Start with a lysine. On one helix of the target, archaeal diphthine synthase, a long, positively charged side chain sits where a binder can reach it, and it has acidic neighbours of its own. It offers a partner two things at once: a charge to pair with and a greasy stem to rest against. Keep both in mind as we go. Everything here is computed, both the structures and the verdicts on binding, and nothing has been measured.

Target sequence: MLYLIGLGISDEKDISLRGIDACKSAKKVYIELYTCPLEIDISNLETIIGKKIEVLDRRGVEESSKIINSAVVKDTVLLVGGDPLSATTHTGLILDAREKGIDAEIIHSSSIFTAVAECGLSLYKFGKVVSLPKPQDNYFPTSPYDNICDNLQSGAHTLLLLDIGMSANDAISVLGELEDKKGSKILLSETKIVVCAHLGKKSNIAYGTLKELRDVDFSKHPHCIIIPAKLNFSEEEYVNTFKKI

The binder is a small protein of 94 residues, with helices followed by strands.

Starting binder sequence: NLDEDEFDDLVEEILDEITKLIDEQAEKGLDADEFLEKLRESLAKYNKDNLRVEVEKKGKDTITLKVRNKTTGTIKSYELRREKNVWWIYKEVQ

The predicted pose of the binder on its target:
């Protein structure tokens, strides 16, 4: 039996009671933190479940038979930040398990995709999620801008997922550069955005213009950005409680 | 004497040893002849008066593992298959 178990969005305390029970019953527990970096106290979690946890990198999860071969032998857990299938390639592990005659189960936890509702915008109004990568030498993709534009045209909000360690301030700078390159006038200095920082751990949420938020210190990571479309009355009423002035 | 609970524990230990060997050799992309040699070296310690471990090449990408409890005659069988230069353990249904 293979279990994929979500760790949620805060720390090891977000694992479900069902997730803890599965970890206690399993003979092998792996963890990966490369898809959703969390500040997990692994030693505390080991104390709670009564066994050691082995940390895997991307190669160990995606390019190895390690997890599946373990699951052939004994009940095996992979702990995953957030919710196990949200923005991951881990459906491949489930397919591999099934091919080898192994049952696979998902034990869900909270995800950034649901936690952003804390800002007061309707989850039903979110469009295509957009990844905003750090600019690199000779690599500055403009497709994030096009996807934001498409969402706005359809009346949908955009969740921007940032690269690991990317600040909202860096992202605001990148959005300005994208507007300069593309020129559709959707990301102007007066355009309002929502910045979310460390949701679930005394969440820091700010609503303001690109200009107003450019130099704000949001402190603890991770950060994400929401580019709202036209707000309904209920959304506007709630999101305005996060105004910085 | 080797009872069935002790036998099951030894089978799990043998499969863990095989998993460890697969992980250690993953970057080399061993063919079946090379992997069979490694298996025989690593698993030789499990052949005792009460336990038999047999590994046999069945094809260019396939090895069979049989573990026999010599006390009870119980046999557990597995298939090791190489797919895209990665070795996998297949659970056999008896």
């Amino acid at each position: 039996m293979l279990y994929l178990i979500g760790l949620g969005i805060s720390d090891e305390k977000d694992i479900s009671l069902r997730g803890i029970d599965a970890c206690k019953s399993a003979k092998k527990v792996y963890i990966e933190l490369y898809t959703c970096p969390l500040e997990i106290d692994i030693s505390n979690l080991e104390t709670i479940i009564g066994k050691k946890i082995e940390v895997l990198d991307r190669r160990g999860v995606e390019e190895s038979s390690k997890i599946i071969n373990s699951a052939v032998v004994k009940d095996t857990v992979l702990l995953v930040g957030g919710d196990p299938l949200s923005a991951t390639t881990h459906t491949g592990l489930i397919l591999d398990a099934r091919e080898k005659g192994i049952d696979a189960e998902i034990i869900h936890s909270s995800s950034i995709f649901t936690a952003v509702a804390e800002c007061g915008l309707s989850l039903y109004k979110f469009g295509k999620v957009v990844s905003l990568p750090k600019p690199q030498d000779n690599y500055f993709p403009t497709s994030p801008y096009d996807n934001i534009c498409d969402n706005l045209q359809s009346g949908a909000h955009t969740l921007l997922l940032l690269d690991i360690g990317m600040s909202a301030n860096d992202a605001i700078s990148v959005l300005g550069e994208l507007e300069d390159k593309k020129g559709s006038k959707i990301l102007l200095s007066e355009t309002k955005i929502v910045v979310c920082a460390h949701l679930g751990k005394k969440s820091n949420i700010a609503y303001g213009t690109l200009k107003e938020l450019r130099d704000v210190d949001f402190s603890k990571h991770p950060h994400c950005i929401i580019i709202p479309a036209k707000l309904n009355f209920s959304e506007e009423e709630y999101v305005n409680t996060f105004k910085k002035i | 004497n080797l009872d069935e609970d002790e036998f099951d524990d030894l089978v799990e230990e043998i499969l863990d040893e095989i998993t460890k060997l697969i992980d250690e050799q993953a970057e080399k992309g061993l063919d079946a002849d090379e992997f069979l040699e490694k298996l025989r070296e690593s698993l030789a310690k499990y052949n005792k008066d009460n336990l038999r471990v047999e590994v046999e090449k069945k094809g260019k990408d396939t090895i069979t593992l049989k573990v026999r409890n010599k006390t009870t005659g119980t046999i557990k069988s597995y298939e090791l298959r190489r797919e895209k230069n990665v070795w996998w353990i297949y659970k056999e249904v008896q």

Our lysine is the target's Lys100, between Glu99 and nearby Asp96. Around it lie more basic residues, Lys27, Arg59, Lys66 and Lys74, and a helix offering Ile68, Asn69, Val72 and Val73. The binder uses two surfaces. Its first helix places Glu12, Asp16 and Asp23 against the target's lysines, with Leu15 on Val73. Its last strand runs from Val86 to Tyr90, pairing through its backbone with Ser65 and Asn69 and resting side chains on the helix and on Lys100. Each step below changes the best design so far, which we call the parent.

Once Trp88→Ser is made, the binder is predicted to grip the target far more loosely than the parent does. In the parent, Trp88, on the last strand, lies against the target's Ser65, Ile68, Asp96 and Lys100. With serine, the model no longer settles on a clear placement for the binder, so no new contacts can be read. Probably the small, polar side chain cannot replace the broad aromatic surface. The parent stays.

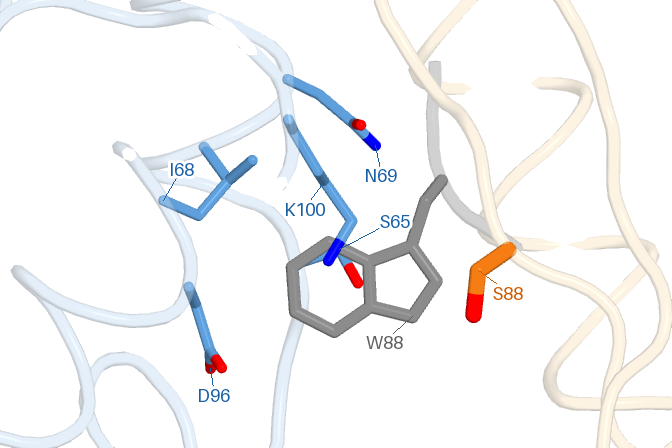
Trp88→Ser on the binder, with the target's Ser65, Ile68, Asn69, Asp96 and Lys100; the old side chain is gray, the new one orange and the target's residues blue. In every panel, a dashed line is a polar contact in that particular model; the text follows the consensus of the predictions, so the two can differ.

When Glu12→Asp and Glu27→Ile are introduced into the parent, predicted binding declines. Both sit on the first helix. Glu12 forms a salt bridge with the target's Lys27 and also touches Val73 and Lys74; Glu27 only grazes Arg59. The variant's pose is uncertain. Aspartate keeps the negative charge while isoleucine removes one, so lost charge at 27 may matter, but the pair cannot be separated here. The parent stays.

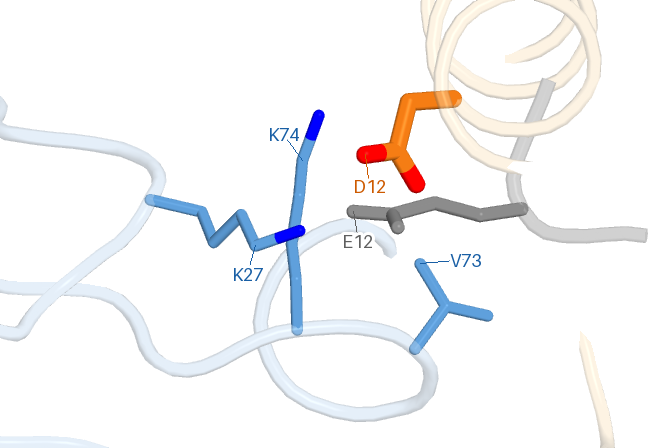
Glu12→Asp on the binder, with the target's Lys27, Val73 and Lys74.

The thing to know about Leu15→Tyr with Ile89→Tyr is that the pair is predicted to weaken the interaction with the target severely. Leu15 rests on the target's Val73 from the first helix. Ile89, on the last strand, touches Asn69 and Val72 while its backbone hydrogen-bonds to Asn69. No dependable placement emerges for the variant. Two bulkier side chains may not fit where two aliphatic ones did, though which one does the harm is unknown. The parent stays.

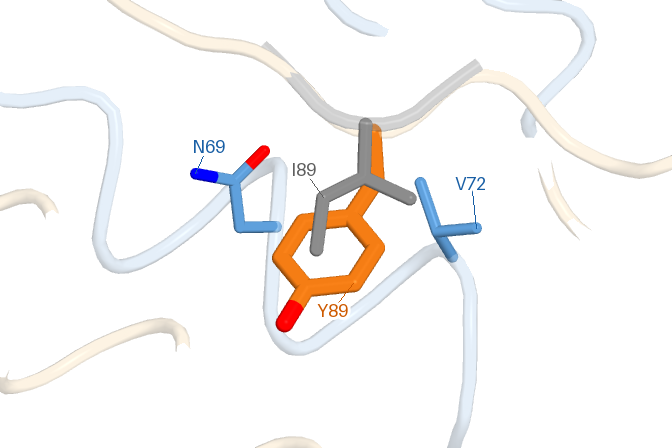
Ile89→Tyr on the binder, with the target's Asn69 and Val72.

The way I see it, Leu15→Ile with Asp16→Gln is a heavy predicted loss for binding. Leu15 covers the target's Val73, and its neighbour Asp16 forms a salt bridge with Lys74. Again the new pose cannot be trusted. Isoleucine is still hydrophobic, whereas glutamine has no charge to offer a lysine, so the lost salt bridge is a reasonable suspect, not a proven one. The parent stays.

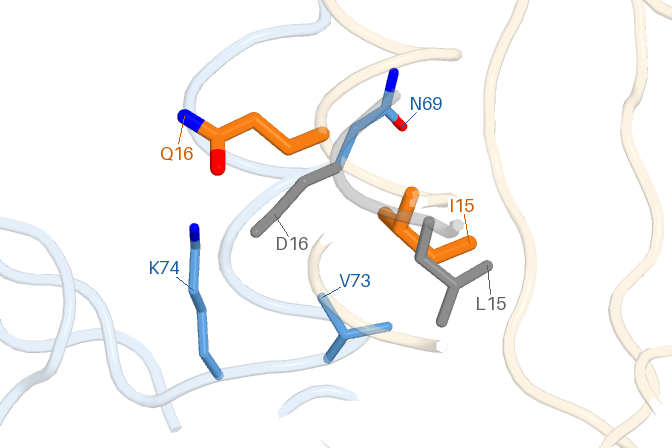
Leu15→Ile and Asp16→Gln on the binder, with the target's Asn69, Val73 and Lys74.

Per the model, binding after Glu12→Pro and Leu15→Met, relative to the parent, moves downward. Glu12 supplies the salt bridge to the target's Lys27, and Leu15 the contact with Val73. The variant has no reliable pose to compare. Proline carries no charge and tends to disrupt helices, which probably hurts in the first helix; methionine's share cannot be told apart. The parent stays.

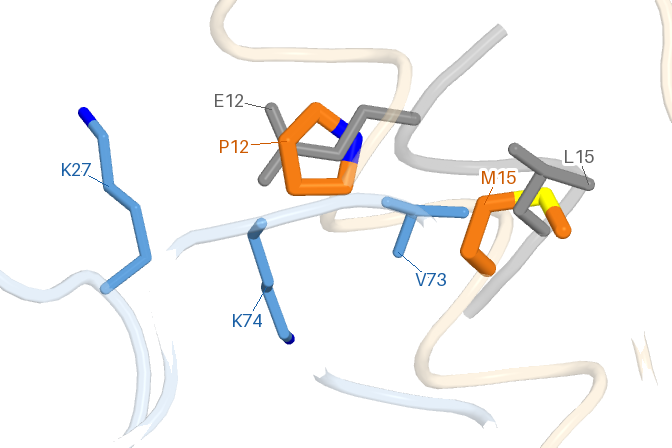
Glu12→Pro and Leu15→Met on the binder, with the target's Lys27, Val73 and Lys74.

Bottom line on Leu15→Gln: much poorer predicted binding. This time position 15 changes alone. Leucine's contact is with the target's Val73, and with glutamine the model finds no placement it can stand behind. A polar side chain is likely a poor partner for a hydrophobic valine. The parent stays.

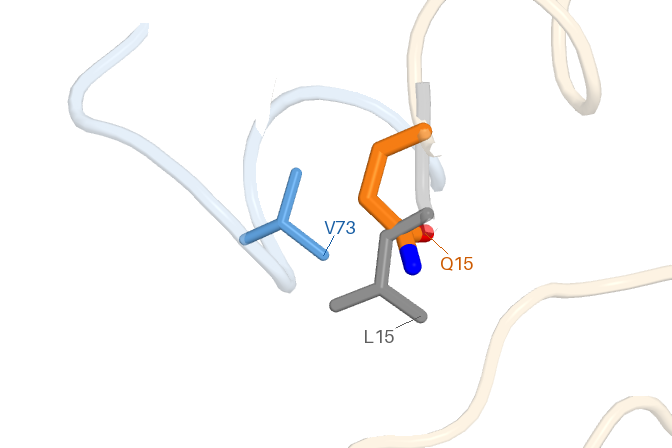
Leu15→Gln on the binder, with the target's Val73.

Once Tyr90→Leu and Lys91→Phe are made, the binder is predicted to grip the target far more loosely than the parent does. Both residues are on the last strand. Tyr90 lies along the target's Lys100, and Lys91 makes only slight contact with Val72 and Lys100. The resulting pose is unsettled. The pair gives up an aromatic ring at 90 and a positive charge at 91, and nothing here says which matters more. The parent stays.

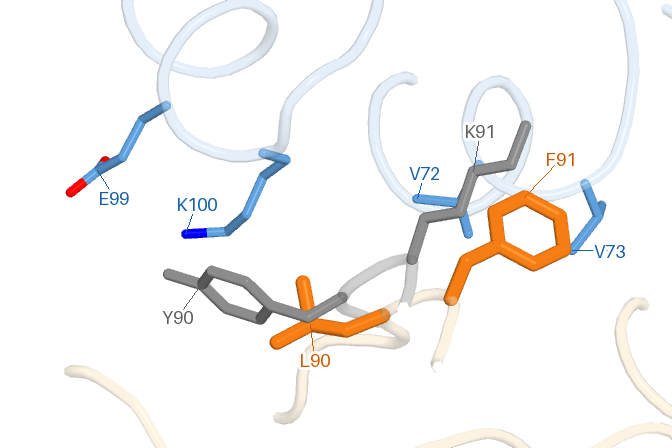
Tyr90→Leu and Lys91→Phe on the binder, with the target's Val72, Val73, Glu99 and Lys100.

When Glu83→Leu and Trp88→Leu are introduced into the parent, predicted binding declines sharply. Glu83, on the strand before the last, forms a salt bridge with the target's Lys100, despite the like charge of Glu99 close by. Trp88 covers Ser65, Ile68, Asp96 and Lys100. The variant cannot be placed with confidence. Leucine is hydrophobic but smaller than tryptophan, and it cannot pair with a lysine's charge, so both changes plausibly cost something. The parent stays.

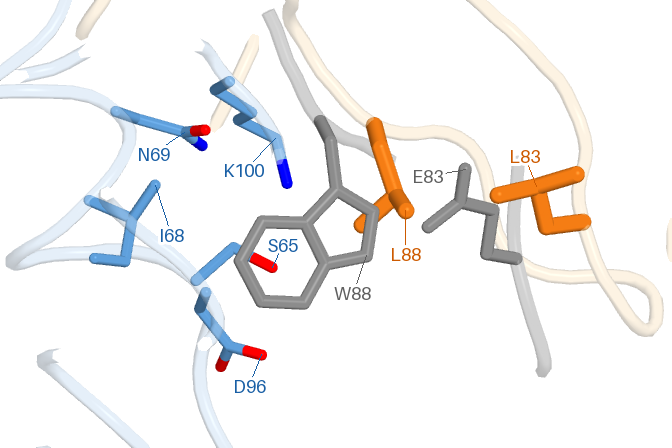
Trp88→Leu and Glu83→Leu on the binder, with the target's Ser65, Ile68, Asn69, Asp96 and Lys100.

The thing to know about Lys60→Glu with Tyr90→Ile is that the pair is predicted to leave the interaction with the target about as it was. Residue 60 is in a loop and has no lasting contact with the target before or after. At 90, isoleucine still rests on the target's Lys100, as tyrosine did, and the binder's Tyr78 picks up a contact with Val72. Isoleucine can presumably lie against the lysine's greasy stem. With no clear gain, the parent stays.

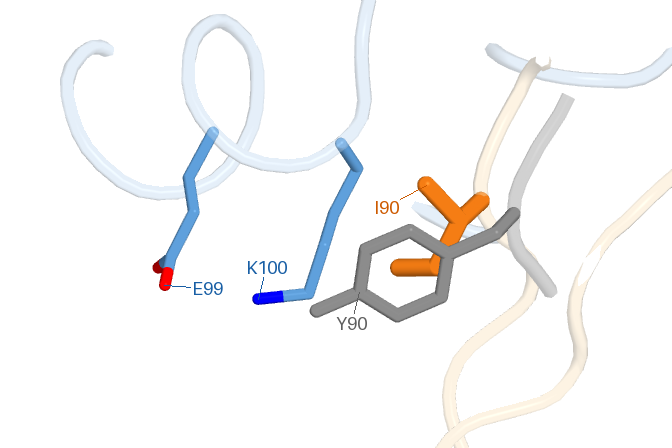
Tyr90→Ile on the binder, with the target's Glu99 and Lys100.

The way I see it, Leu15→Arg with Tyr90→Arg is a severe predicted loss for binding. Leu15 touches the target's Val73, and Tyr90 touches Lys100. The model offers no trustworthy pose for the variant. Two added positive charges probably suit this lysine-rich surface badly, though the blame cannot be divided. The parent stays.

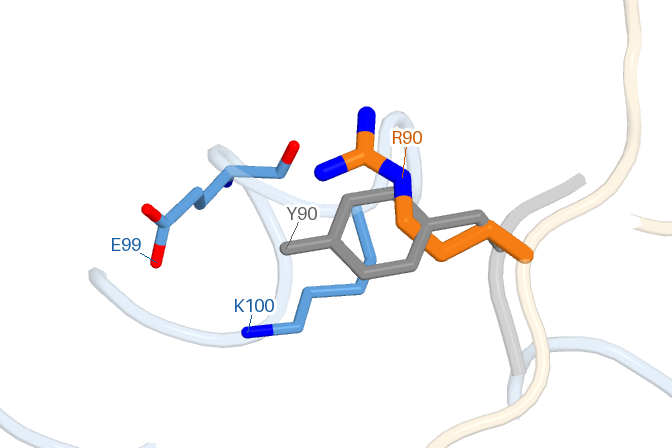
Tyr90→Arg on the binder, with the variant laid onto the earlier design's pose beside the target's Glu99 and Lys100.

Per the model, binding after Tyr90→His, relative to the parent, moves downward. The substitution stands alone, so the loss belongs to it. Tyrosine's contact with the target's Lys100 can no longer be read, because the new pose is uncertain. Histidine is aromatic too, but smaller and sometimes positively charged, which may make it a weaker partner for a lysine. The parent stays.

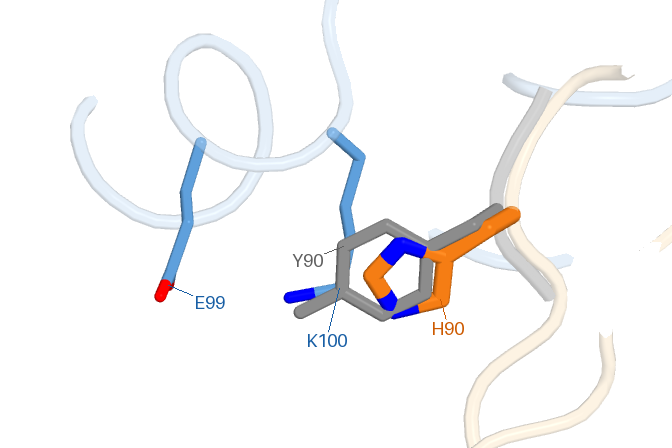
Tyr90→His on the binder, with the target's Glu99 and Lys100.

Bottom line on Ile22→Thr with Tyr90→Arg: far poorer predicted binding. Ile22, on the first helix, makes only light contact with the target's Ser65 and Asn69, while Tyr90 rests on Lys100. No firm placement survives. Arginine facing a lysine again suggests repulsion between like charges, but threonine's part remains open. The parent stays.

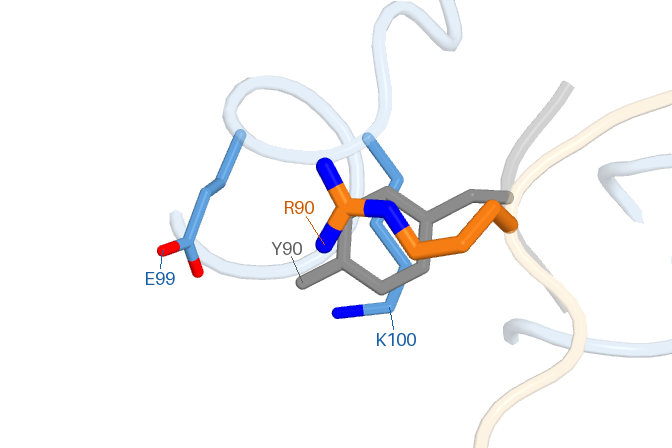
Tyr90→Arg on the binder, with the target's Glu99 and Lys100.

Once Thr19→Ile and Lys20→Asn are made, the binder is predicted to grip the target far more tightly than the parent does. Both are on the first helix. Thr19 only brushes the target's Lys66 and Asn69; Ile19 rests firmly on both and on Ser70. Lys20 has no steady contact, and Asn20 makes a light one with Lys66. Elsewhere, Asp23 adds a salt bridge to Arg59 and a hydrogen bond to Ser64, and Tyr78 reaches Val73, while Glu12 leaves Val73, Val86 leaves Ser65 and the backbone of Trp87 loses its bond to Ser65. More hydrophobic surface and one less positive charge near Lys66 probably both help, but they are untested apart. Both substitutions carry forward into a new parent.

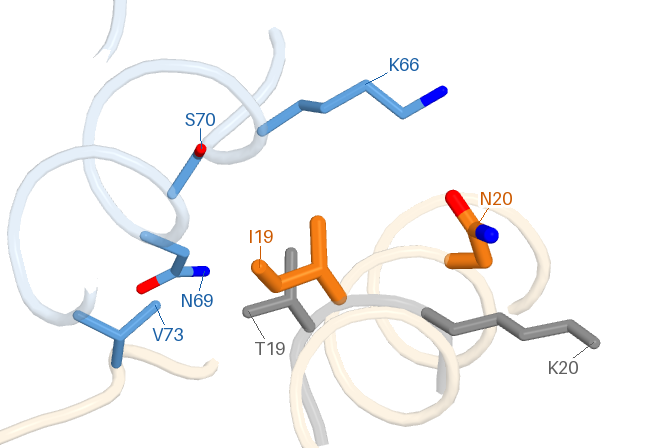
Thr19→Ile and Lys20→Asn on the binder, with the target's Lys66, Asn69, Ser70 and Val73.

When Asp23→Ile is introduced into the parent, predicted binding declines steeply. Asp23, on the first helix, forms salt bridges with the target's Arg59 and Lys66 and a hydrogen bond to Ser64. Isoleucine keeps only a contact with Lys66. Glu27 now forms a salt bridge with Arg59, and Lys91 hydrogen-bonds to the backbone of Val72, yet these do not make up the difference. An uncharged side chain likely wastes two basic partners. The parent stays.

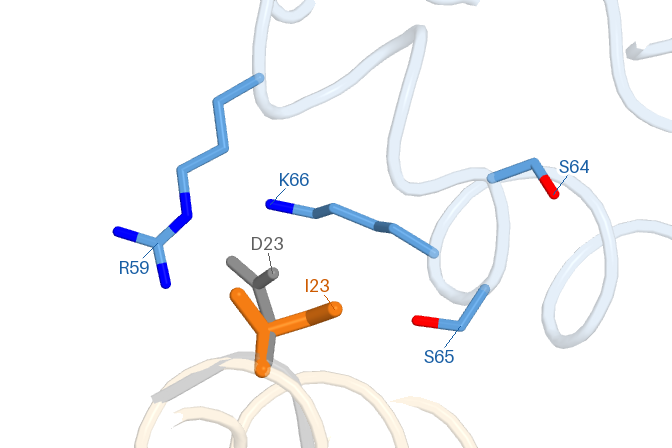
Asp23→Ile on the binder, with the target's Arg59, Ser64, Ser65 and Lys66.

The thing to know about Glu12→Asp is that it is predicted to strengthen the interaction with the target, by a plain margin. In this parent Glu12 touches the target's Lys27 without a salt bridge; Asp12 forms one. The shorter acid seems better placed to pair here. The same substitution appeared earlier in a losing pair, but beside Glu27→Ile and in a different parent, so the two results need not conflict. Asp12 carries forward, and this design is the new parent.

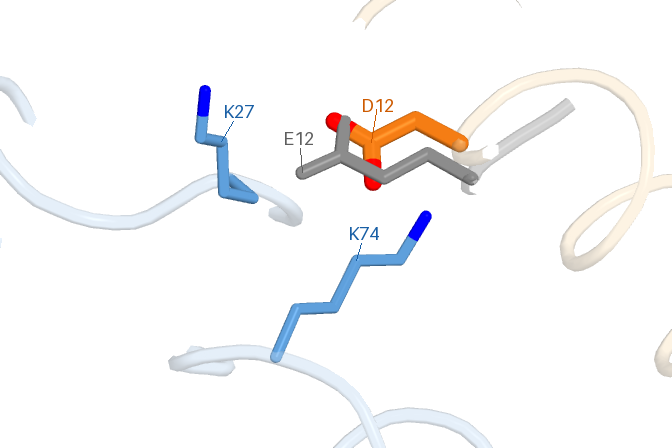
Glu12→Asp on the binder, with the target's Lys27 and Lys74.

The way I see it, Arg40→Glu with Tyr90→Ile is a non-event for predicted binding. Residue 40, on the second helix, has no steady contact with the target either way. Tyr90 hydrogen-bonds to the target's Lys100; Ile90 loses that and only skims Val72, and Lys91 leaves Val73. Contacts are lost without a matching drop, and the structures do not explain why. The parent stays.

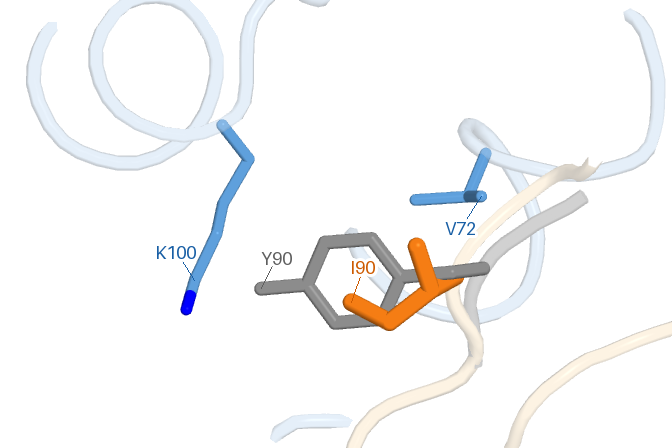
Tyr90→Ile on the binder, with the target's Val72 and Lys100.

Per the model, binding after Glu27→Tyr and Ile89→Leu, relative to the parent, moves downward. Residue 27 has no steady contact with the target before or after. At 89 the backbone hydrogen bond to the target's Asn69 survives, while the side chain shifts from Asn69 to Val73. That looks like a modest exchange between similar hydrophobic residues, so the contacts do not account for the loss. The parent stays.

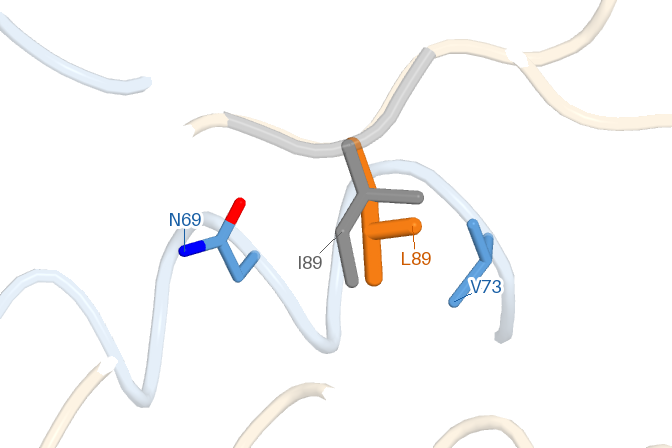
Ile89→Leu on the binder, with the target's Asn69 and Val73.

Bottom line on Glu27→Tyr: poorer predicted binding. Alone, it still costs something, so it may explain some or all of the loss seen when it came with Ile89→Leu. Neither side chain holds a steady contact with the target. Perhaps the negative charge helps at a distance on this basic surface, but that is only a guess. The parent stays.

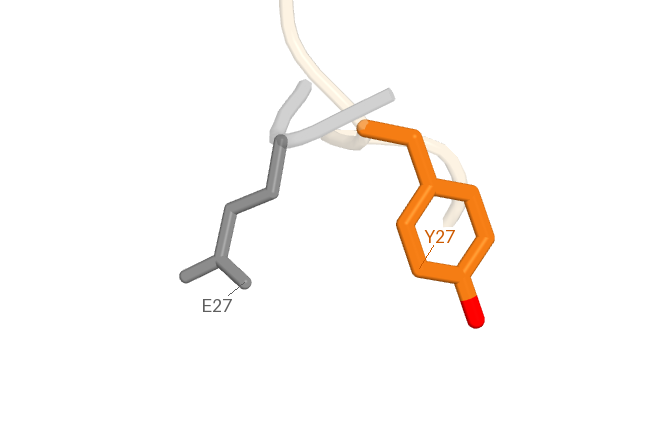
Glu27→Tyr on the binder, with no target residue close enough to be drawn.

The overall best is therefore the parent carrying Thr19→Ile, Lys20→Asn and Glu12→Asp, predicted to bind far better than the starting design.

Final binder sequence: NLDEDEFDDLVDEILDEIINLIDEQAEKGLDADEFLEKLRESLAKYNKDNLRVEVEKKGKDTITLKVRNKTTGTIKSYELRREKNVWWIYKEVQ

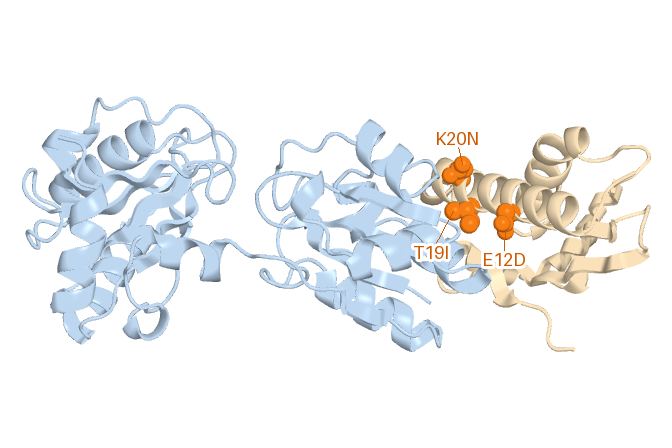
The whole final complex, with the target in pale blue, the binder in pale orange and the side chains that differ from the start as orange spheres.

What does this target want from a binder? The predictions favor acids on the first helix, facing its basic residues: Asp12 for Lys27, Asp16 for Lys74, and Asp23 for Arg59 and Ser64. The evidence is clearest at 23, where isoleucine alone costs a great deal; at 16 it comes only from a pair. An acid at 27 also seems worth keeping, even without steady contact.

Between those acids, the predictions favor hydrophobic side chains. Leucine at 15 suits Val73, and glutamine there is a clear loss. Isoleucine at 19, tested only with asparagine at 20, covers Lys66, Asn69 and Ser70.

On the strands, they favor a large aromatic at 88, over Ser65, Ile68 and Lys100; serine alone fails badly there, and leucine fails in company. Glu83 pairs with Lys100, though its worth was never tested alone. Position 89 does well with isoleucine, whose backbone holds Asn69. At 90, tyrosine or isoleucine serves about equally well, while histidine does worse.

What to avoid, then, is a polar residue at 15, a small one at 88, the loss of the acid at 23 and, with less certainty, added positive charge facing the target's lysines.